The surface this nanobody covers on the heme-degrading monooxygenase HmoA from Propionivibrio is largely helical, with aliphatic side chains lying among charged ones. Beside the helices, a short stretch of loop runs into a strand whose backbone is available for hydrogen bonding.

The target sequence: MFKVILKRTVPAGKEKELLALVTQLRIGASGQEGYISGETLHNSAKPEEYVVISIWDSEKSWLDWLASEARIAVQTQIDELLGTPTICESYVYPHMTHTV

The starting nanobody, numbered sequentially along the chain and not by an antibody scheme: QVQLVESGGGLVQPGGSLRLSCAASGILSNILAMGWYRQAPGKQRELVARSPFSGSKKYADSVKGRFTISRDNDKSTVYLQMNSLKPEDTAVYYCNIRSRRDGYASVDQSWGQGTQVTVSS

In silico complex, binder last:
């Protein structure tokens, strides 16, 4: 299980166009091997702060999507729309290691 | 900055073989995939083969079973073995590297200068 948090700051007046582009990303991702689910949220106190929670079966599946032509094209449009980069943080369940 | 050096193109008869090489040098970090694209005159650049970091290779339908992408992990070199070449494979072949920016969803691309492959009798 590989969980990705995508954080975006959305200027006032750009919410509708951003959500349309995020919908395009969701549709593309849902066709990828290893995609599990996605949620789009914004901060209740700071509604310009958006987060997408994207869940994949593996890091490999996420990285294959991240590098895809379809995703890069849409993310480029998002970067141009917002004028700031999308922050991407990835998470896995902690492992306990048996050490000497 | 990443520099890509392509080699192995040339003129070959139909049914022949070529092996393309692309050596990557410079600052090589966060590589997601290495691959080959081609562009014939009057056509758009198209994917030929891509080798992601994890080894899930992708091929254009027109080359499946004839072309093989491989990677030399200790030299950051990618190869394209092209067998059973056809006149339709005539194009400029470009090496491509895709890398992520740490902490961001943006992907950077680097391209080689291209190497000509001509399949003609």
């Amino acid at each position: 299980m590989f969980k990705v948090i995508l954080k975006r700051t959305v200027p006032a007046g750009k919410e509708k166009e951003l959500l349309a582009l995020v919908t395009q990303l969701r549709i593309g991702a849902s066709g990828q091997e290893g995609y599990i689910s996605g949620e789009t949220l914004h901060n209740s106190a700071k509604p310009e702060e958006y987060v997408v929670i994207s869940i994949w079966d593996s890091e490999k599946s996420w990285l294959d999507w991240l590098a895809s032509e379809a995703r890069i094209a849409v993310q480029t449009q998002i970067d141009e729309l917002l004028g700031t980069p999308t922050i991407c943080e990835s998470y896995v369940y902690p492992h306990m290691t048996h050490t000497v | 900055q990443v520099q890509l050096v392509e080699s192995g193109g040339g003129l070959v008869q139909p049914g022949g073989s070529l092996r393309l090489s692309c050596a990557a040098s410079g600052i090589l970090s966060n590589i997601l995939a290495m691959g080959w694209y081609r562009q014939a005159p009057g056509k758009q650049r198209e994917l030929v083969a891509r080798s992601p970091f994890s080894g899930s290779k992708k091929y254009a339908d027109s080359v499946k079973g004839r072309f093989t992408i491989s990677r030399d992990n200790d030299k950051s070199t990618v190869y394209l073995q092209m067998n059973s070449l056809k006149p339709e494979d005539t194009a400029v072949y470009y090496c491509n590297i895709r890398s992520r920016r740490d902490g961001y969803a943006s992907v950077d691309q680097s391209w080689g200068q291209g190497t000509q492959v001509t399949v003609s009798s």

No affinity measurements lie behind what follows; the structures and the binding outcomes are all predictions.

At the outset, the binder's CDR3 spans helix, loop and strand. Its G103 and A105 pair backbone to backbone with target C88 and T86, while its R98 and V107 lie against target I72. From CDR1, L32 rests on target L66 and A67. Framework Y37 hydrogen-bonds to target E69, and S56 of CDR2 to target K60. Each variant is made from the best design so far, which I call the parent, and every replacement is in the binder.

We begin with S54G in CDR2, where the serine only grazes target K60. What S54G does to predicted binding is leave it about as it is, so the parent stays. Glycine brushes the same lysine, which suggests that the serine side chain contributes little in this setting.

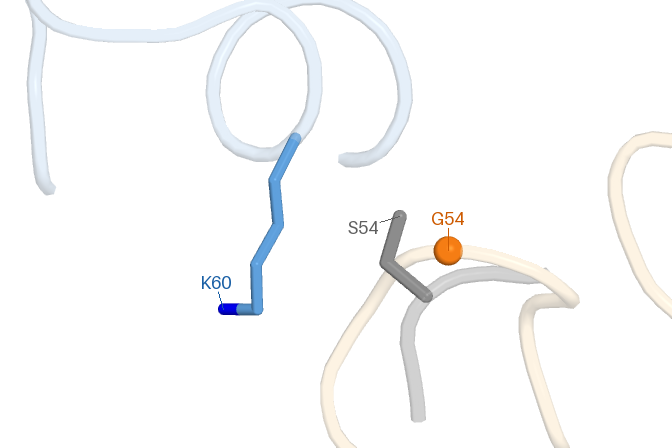
S54G beside target K60, with the old side chain in gray, the new one in orange and target residues in blue. Only one of the repeated predictions is pictured each time, with dashes for its possible hydrogen bonds; the discussion ignores those that don't recur across predictions.

Y104F takes the hydroxyl off a CDR3 tyrosine that lies against target P85 and I87. If it is introduced, the computed verdict is no real change, and tyrosine is retained. Phenylalanine covers the same residues, so the ring probably does the work.

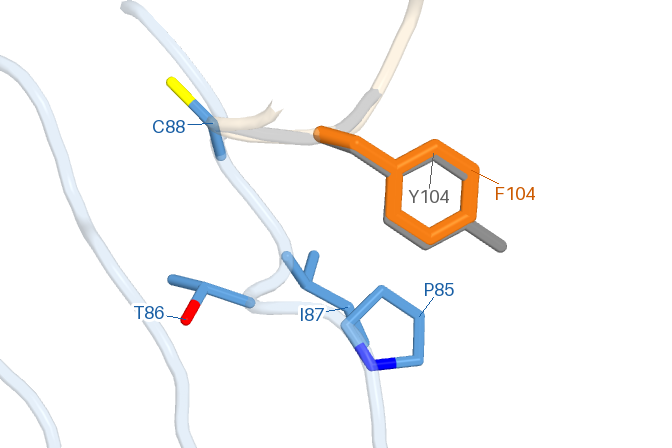
Y104F with target P85, T86, I87 and C88.

R98S shortens a CDR3 arginine that forms a salt bridge with target E69, hydrogen-bonds to the backbone of target A67 and leans on target E69 and I72. Predicted binding, given R98S, rises, and this variant becomes the parent. The serine makes no lasting contact with the target, so the contacts alone do not explain the gain. Perhaps fitting and desolvating the arginine costs more than its interactions repay.

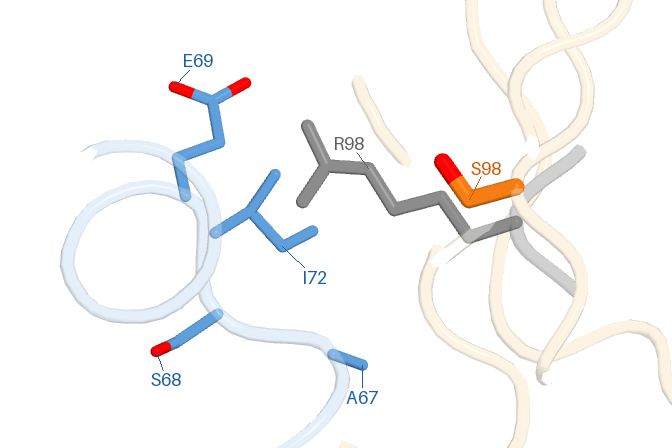
R98S with target A67, S68, E69 and I72.

S56T adds a methyl group to a CDR2 serine that, in this parent, has no persistent partner on the target. The binder bearing it is predicted to perform like the parent, and serine stays. Threonine finds no partner either, presumably leaving the methyl with nothing to affect.

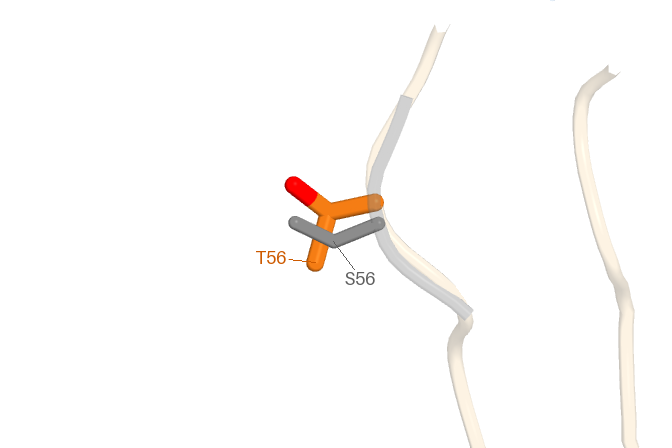
S56T, with no target residue near enough to be drawn.

The next variant combines P52T in CDR2 with S98I in CDR3, where neither old residue holds a steady contact with the target. What the pair does to modelled binding is strengthen it, and both replacements pass into the new parent. T52 hydrogen-bonds to target D64, and I98 settles against target I72. Elsewhere, binder L32 reaches target L63 and binder S56 bonds to target D64, while binder R100 leaves target L66 and binder S106 loses its bond to target D79. An aliphatic side chain against an isoleucine and a hydroxyl beside a carboxylate are both sensible matches, but because they arrive together I cannot credit either alone.

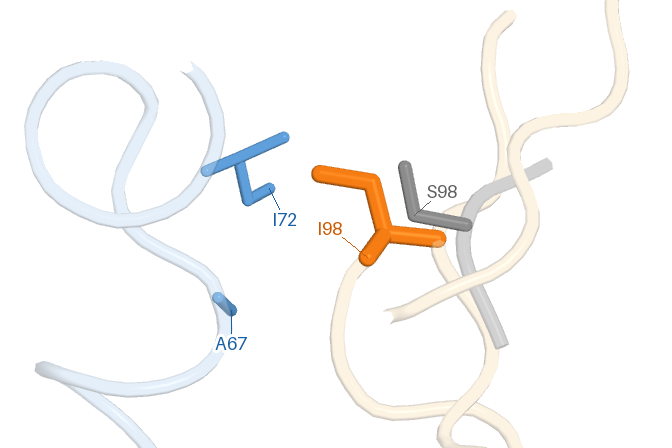
S98I with target A67 and I72.

S56N puts an amide in place of a hydroxyl that now hydrogen-bonds to target K60 and D64. With this replacement, the predicted verdict is essentially no change, and the parent stands. Asparagine keeps the bond to target D64 but not to K60, and binder I98 picks up target A67. Either the lysine bond is worth little or the new packing offsets its loss.

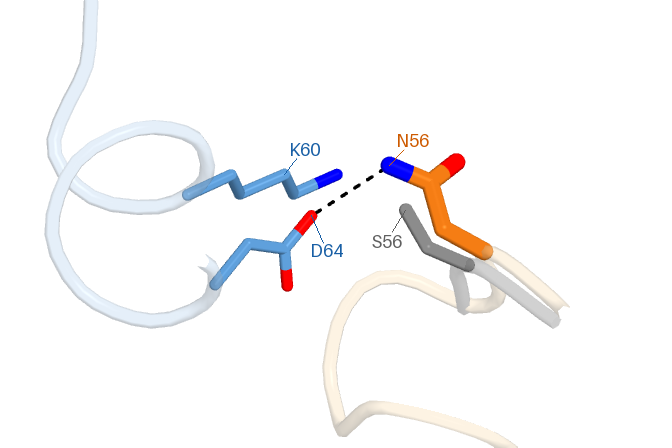
S56N with target K60 and D64.

L32D places a carboxylate in CDR1, where the leucine nestles against target L63, L66 and A67. Modelled binding drops steeply, and leucine stays. Of those partners the aspartate keeps only A67, and the binder shifts on the target. Its T52 and K58 come against target E69 and its R100 against target L66, while hydrogen bonds are lost from binder Y37 to target E69, binder R50 to the target A67 backbone, and binder T52 to target D64. A short, charged side chain probably cannot cover this hydrophobic patch, and would be costly to bury there.

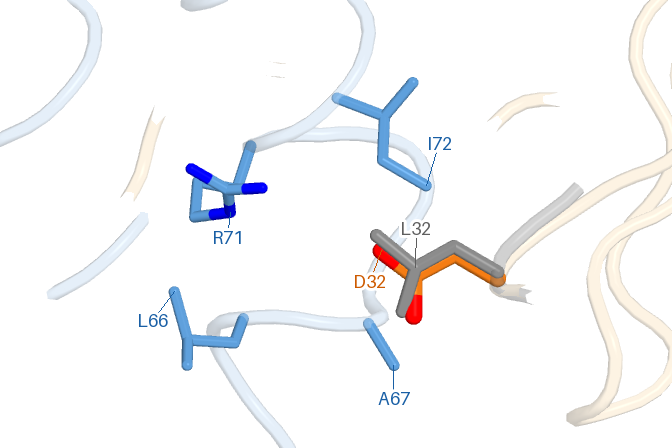
L32D, with the old binder laid onto the new pose, near target L66, A67, R71 and I72.

S56T comes up again, this time with the serine bonded to target K60 and D64. The variant is computed to perform on a par with the parent and is not carried forward. Threonine preserves these bonds, so its hydroxyl seems to serve just as well, with no evident benefit from the methyl.

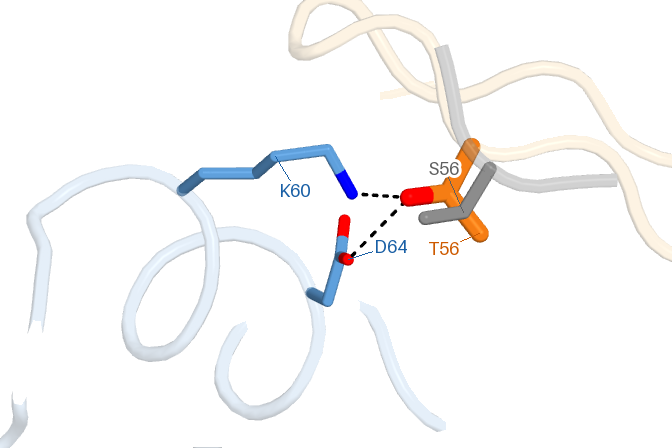
S56T with target K60 and D64.

L32W exchanges the leucine on target L63, L66 and A67 for a large aromatic residue. Its predicted effect is to weaken binding greatly, so the parent is kept. Tryptophan holds on to target L63 alone, and binder I98 comes off target I72, although binder S106 regains its bond to target D79. Taken with the aspartate, this suggests that the site needs leucine's size and shape as well as a nonpolar surface.

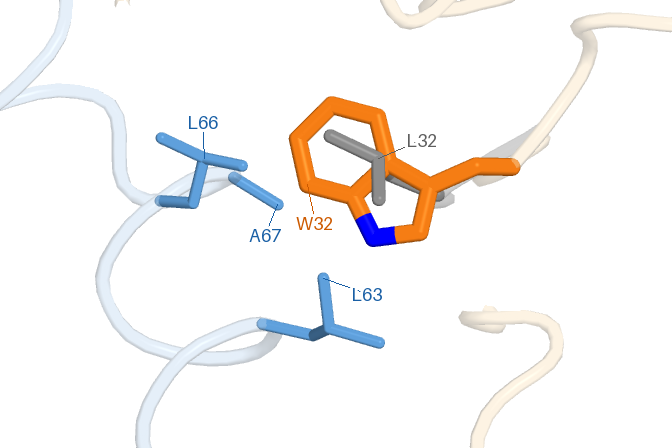
L32W with target L63, L66 and A67.

A105G removes the methyl from a CDR3 alanine that sits against target Q75 and T86 and bonds through its backbone to target R71 and T86. If it is introduced, binding is expected to be much the same, and alanine remains. Glycine gives up the packing but keeps the backbone bonds, which are probably what matters most here. Farther off, binder I98 gains target A67 and binder V107 gains target L66, while binder S54 parts from target K60 and binder S56 loses its bond to target D64.

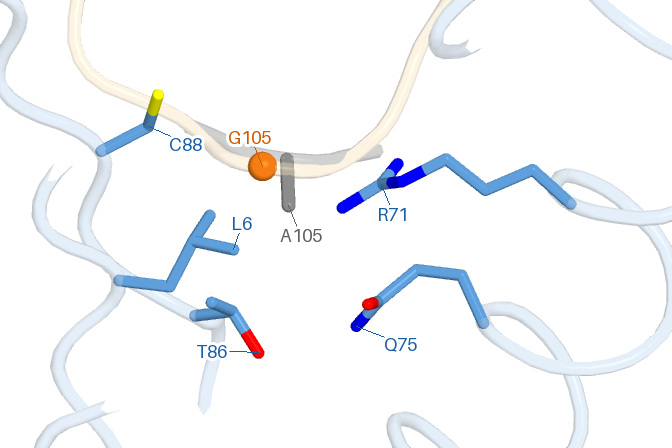
A105G with target L6, R71, Q75, T86 and C88.

A33W enlarges a CDR1 alanine that only just reaches target A67. Computed binding, given this replacement, falls, and the parent is unchanged. The tryptophan does lie against target A67, and binder S106 bonds to target D79, but the hydrogen bonds from binder R50 to the target A67 backbone and from binder S56 to target D64 disappear. The indole may win its own contact by crowding CDR2.

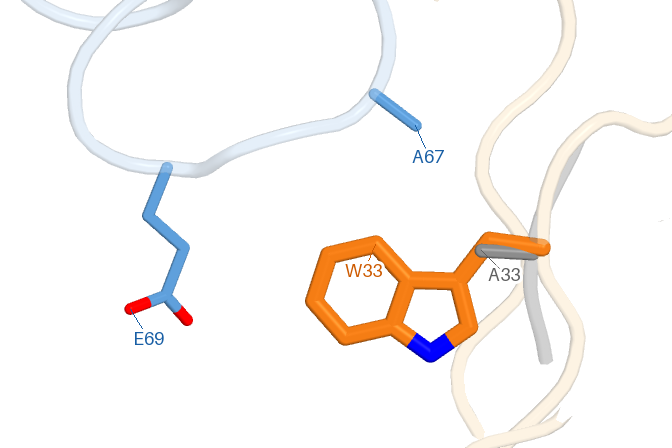
A33W with target A67 and E69.

A33G instead strips the side chain from that alanine at the fringe of target A67. The binder bearing it matches the parent in the prediction, and alanine is kept. Glycine has no stable contact with the target, so this position apparently need not contribute, provided it stays out of the way.

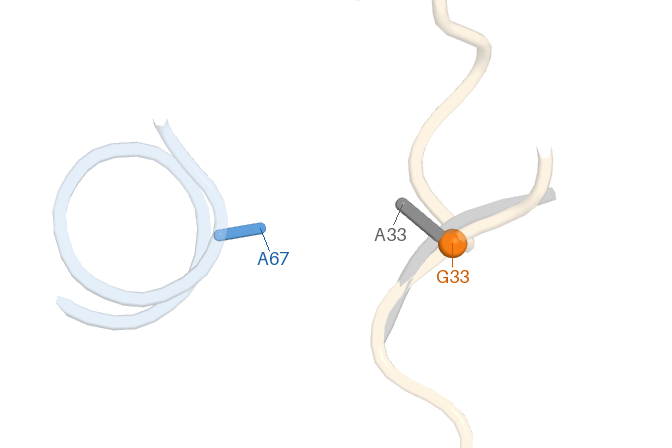
A33G with target A67.

V107Y puts an aromatic ring where a CDR3 valine rests on target I72. What it does to predicted binding is weaken it severely, and valine stays. Tyrosine still meets target I72, and binder S106 gains the bond to target D79, but binder L32 loses target L63. These modest changes hardly explain so large a loss; I suspect the ring is too bulky to let the neighbouring side chains seat well.

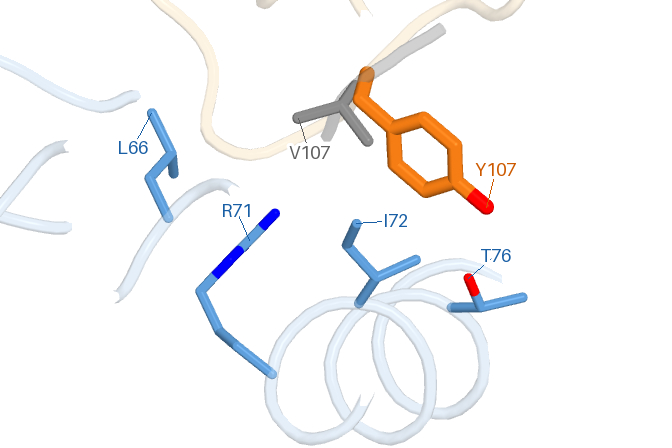
V107Y with target L66, R71, I72 and T76.

S54T adds a methyl to a CDR2 serine that in this parent lies against target K60 and hydrogen-bonds to target D64. If it is introduced, the computed verdict is improvement, and the variant becomes the parent. Threonine keeps those interactions and also reaches target L63, although the bonds from binder R50 to the target A67 backbone and from binder T52 to target D64 are lost. The likely gain is fuller cover of the hydrophobic patch without giving up the hydroxyl. Glycine's earlier lack of effect fits, since the position was then scarcely engaged.

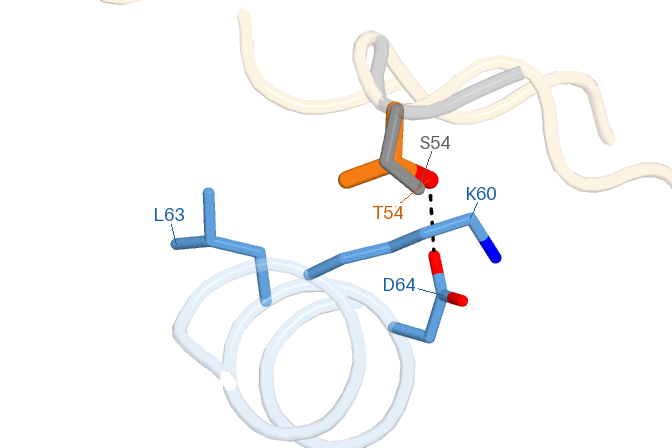
S54T with target K60, L63 and D64.

S56L substitutes an aliphatic side chain for the serine bonded to target K60 and D64. Predicted binding drops, and serine is retained. Leucine presses against target D64 with no side-chain donor to offer it; binder L32 also loses target L63, while binder R50 recovers its bond to the target A67 backbone. Since asparagine and threonine are tolerated in earlier parents, this charged spot appears to prefer a polar partner.

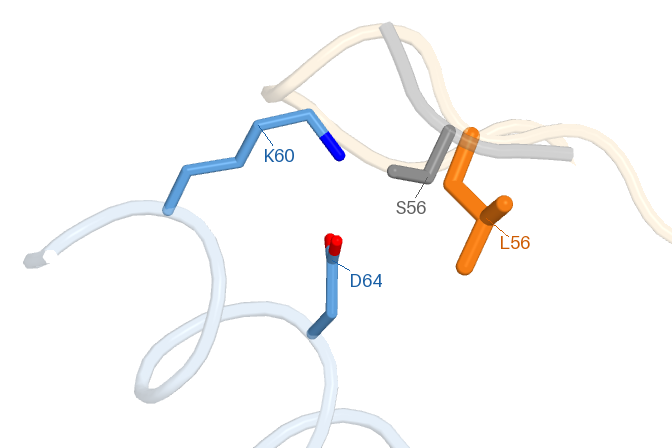
S56L with target K60 and D64.

S106G removes a CDR3 side chain from a position that, in the current parent, hydrogen-bonds to target D79. The binder bearing it is expected to perform like the parent, which stays in place. Glycine merely skims target Q75 and D79. The bond seems dispensable, consistent with its coming and going in other variants without a matching gain or loss.

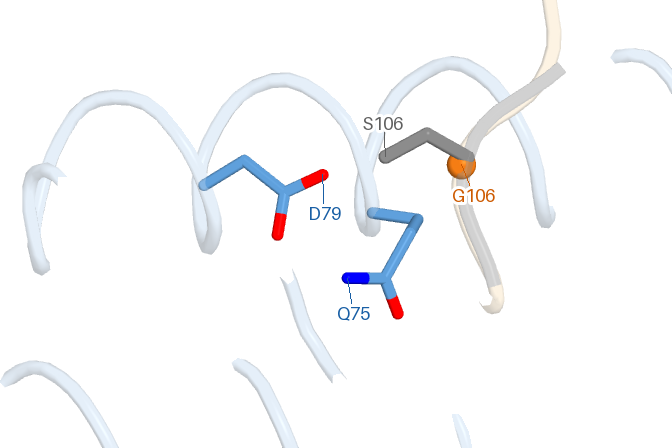
S106G with target Q75 and D79.

The best design overall is the one produced by S54T. It differs from the start by P52T, S54T and R98I, the last reached by way of serine, and is predicted to bind far better, with an interface that is modelled with confidence.

Its sequence: QVQLVESGGGLVQPGGSLRLSCAASGILSNILAMGWYRQAPGKQRELVARSTFTGSKKYADSVKGRFTISRDNDKSTVYLQMNSLKPEDTAVYYCNIISRRDGYASVDQSWGQGTQVTVSS

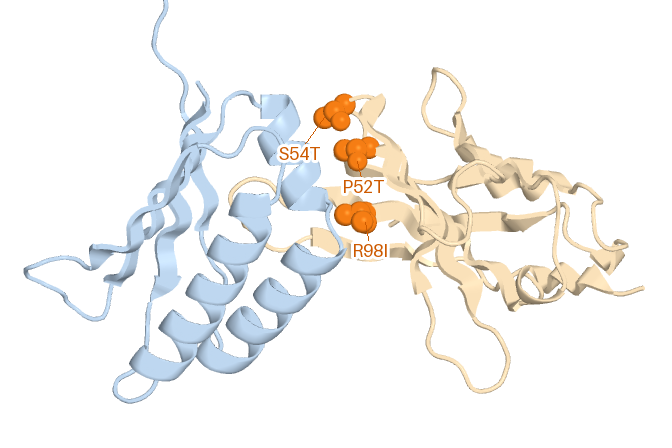
The whole final complex, with the target in pale blue, the binder in pale orange and the side chains that differ from the start as orange spheres.

What the predictions favor on this target is close, moderately sized aliphatic cover for the helical surface: binder L32 on target L63, L66 and A67, and binder I98 and V107 on target I72. At binder position 98, even a serine without steady contacts is preferred to the salt-bridged arginine. Beside target K60 and D64 they favor small polar residues in CDR2, with threonine at 54, which also reaches target L63, and serine, threonine or asparagine at 56. Binder T52 is compatible with this arrangement, though its own contribution is never isolated.

Along the target's loop and strand, the favored designs keep binder G103 and A105 paired with the backbone of target C88 and T86, and a tyrosine or phenylalanine at binder 104 over target P85 and I87. Binder positions 33, 105 and 106 each tolerate glycine. The things to avoid in the binder are a carboxylate at 32, leucine at 56, and large aromatic rings at 32, 33 or 107, all of which are predicted to weaken binding even though the new residue touches the target.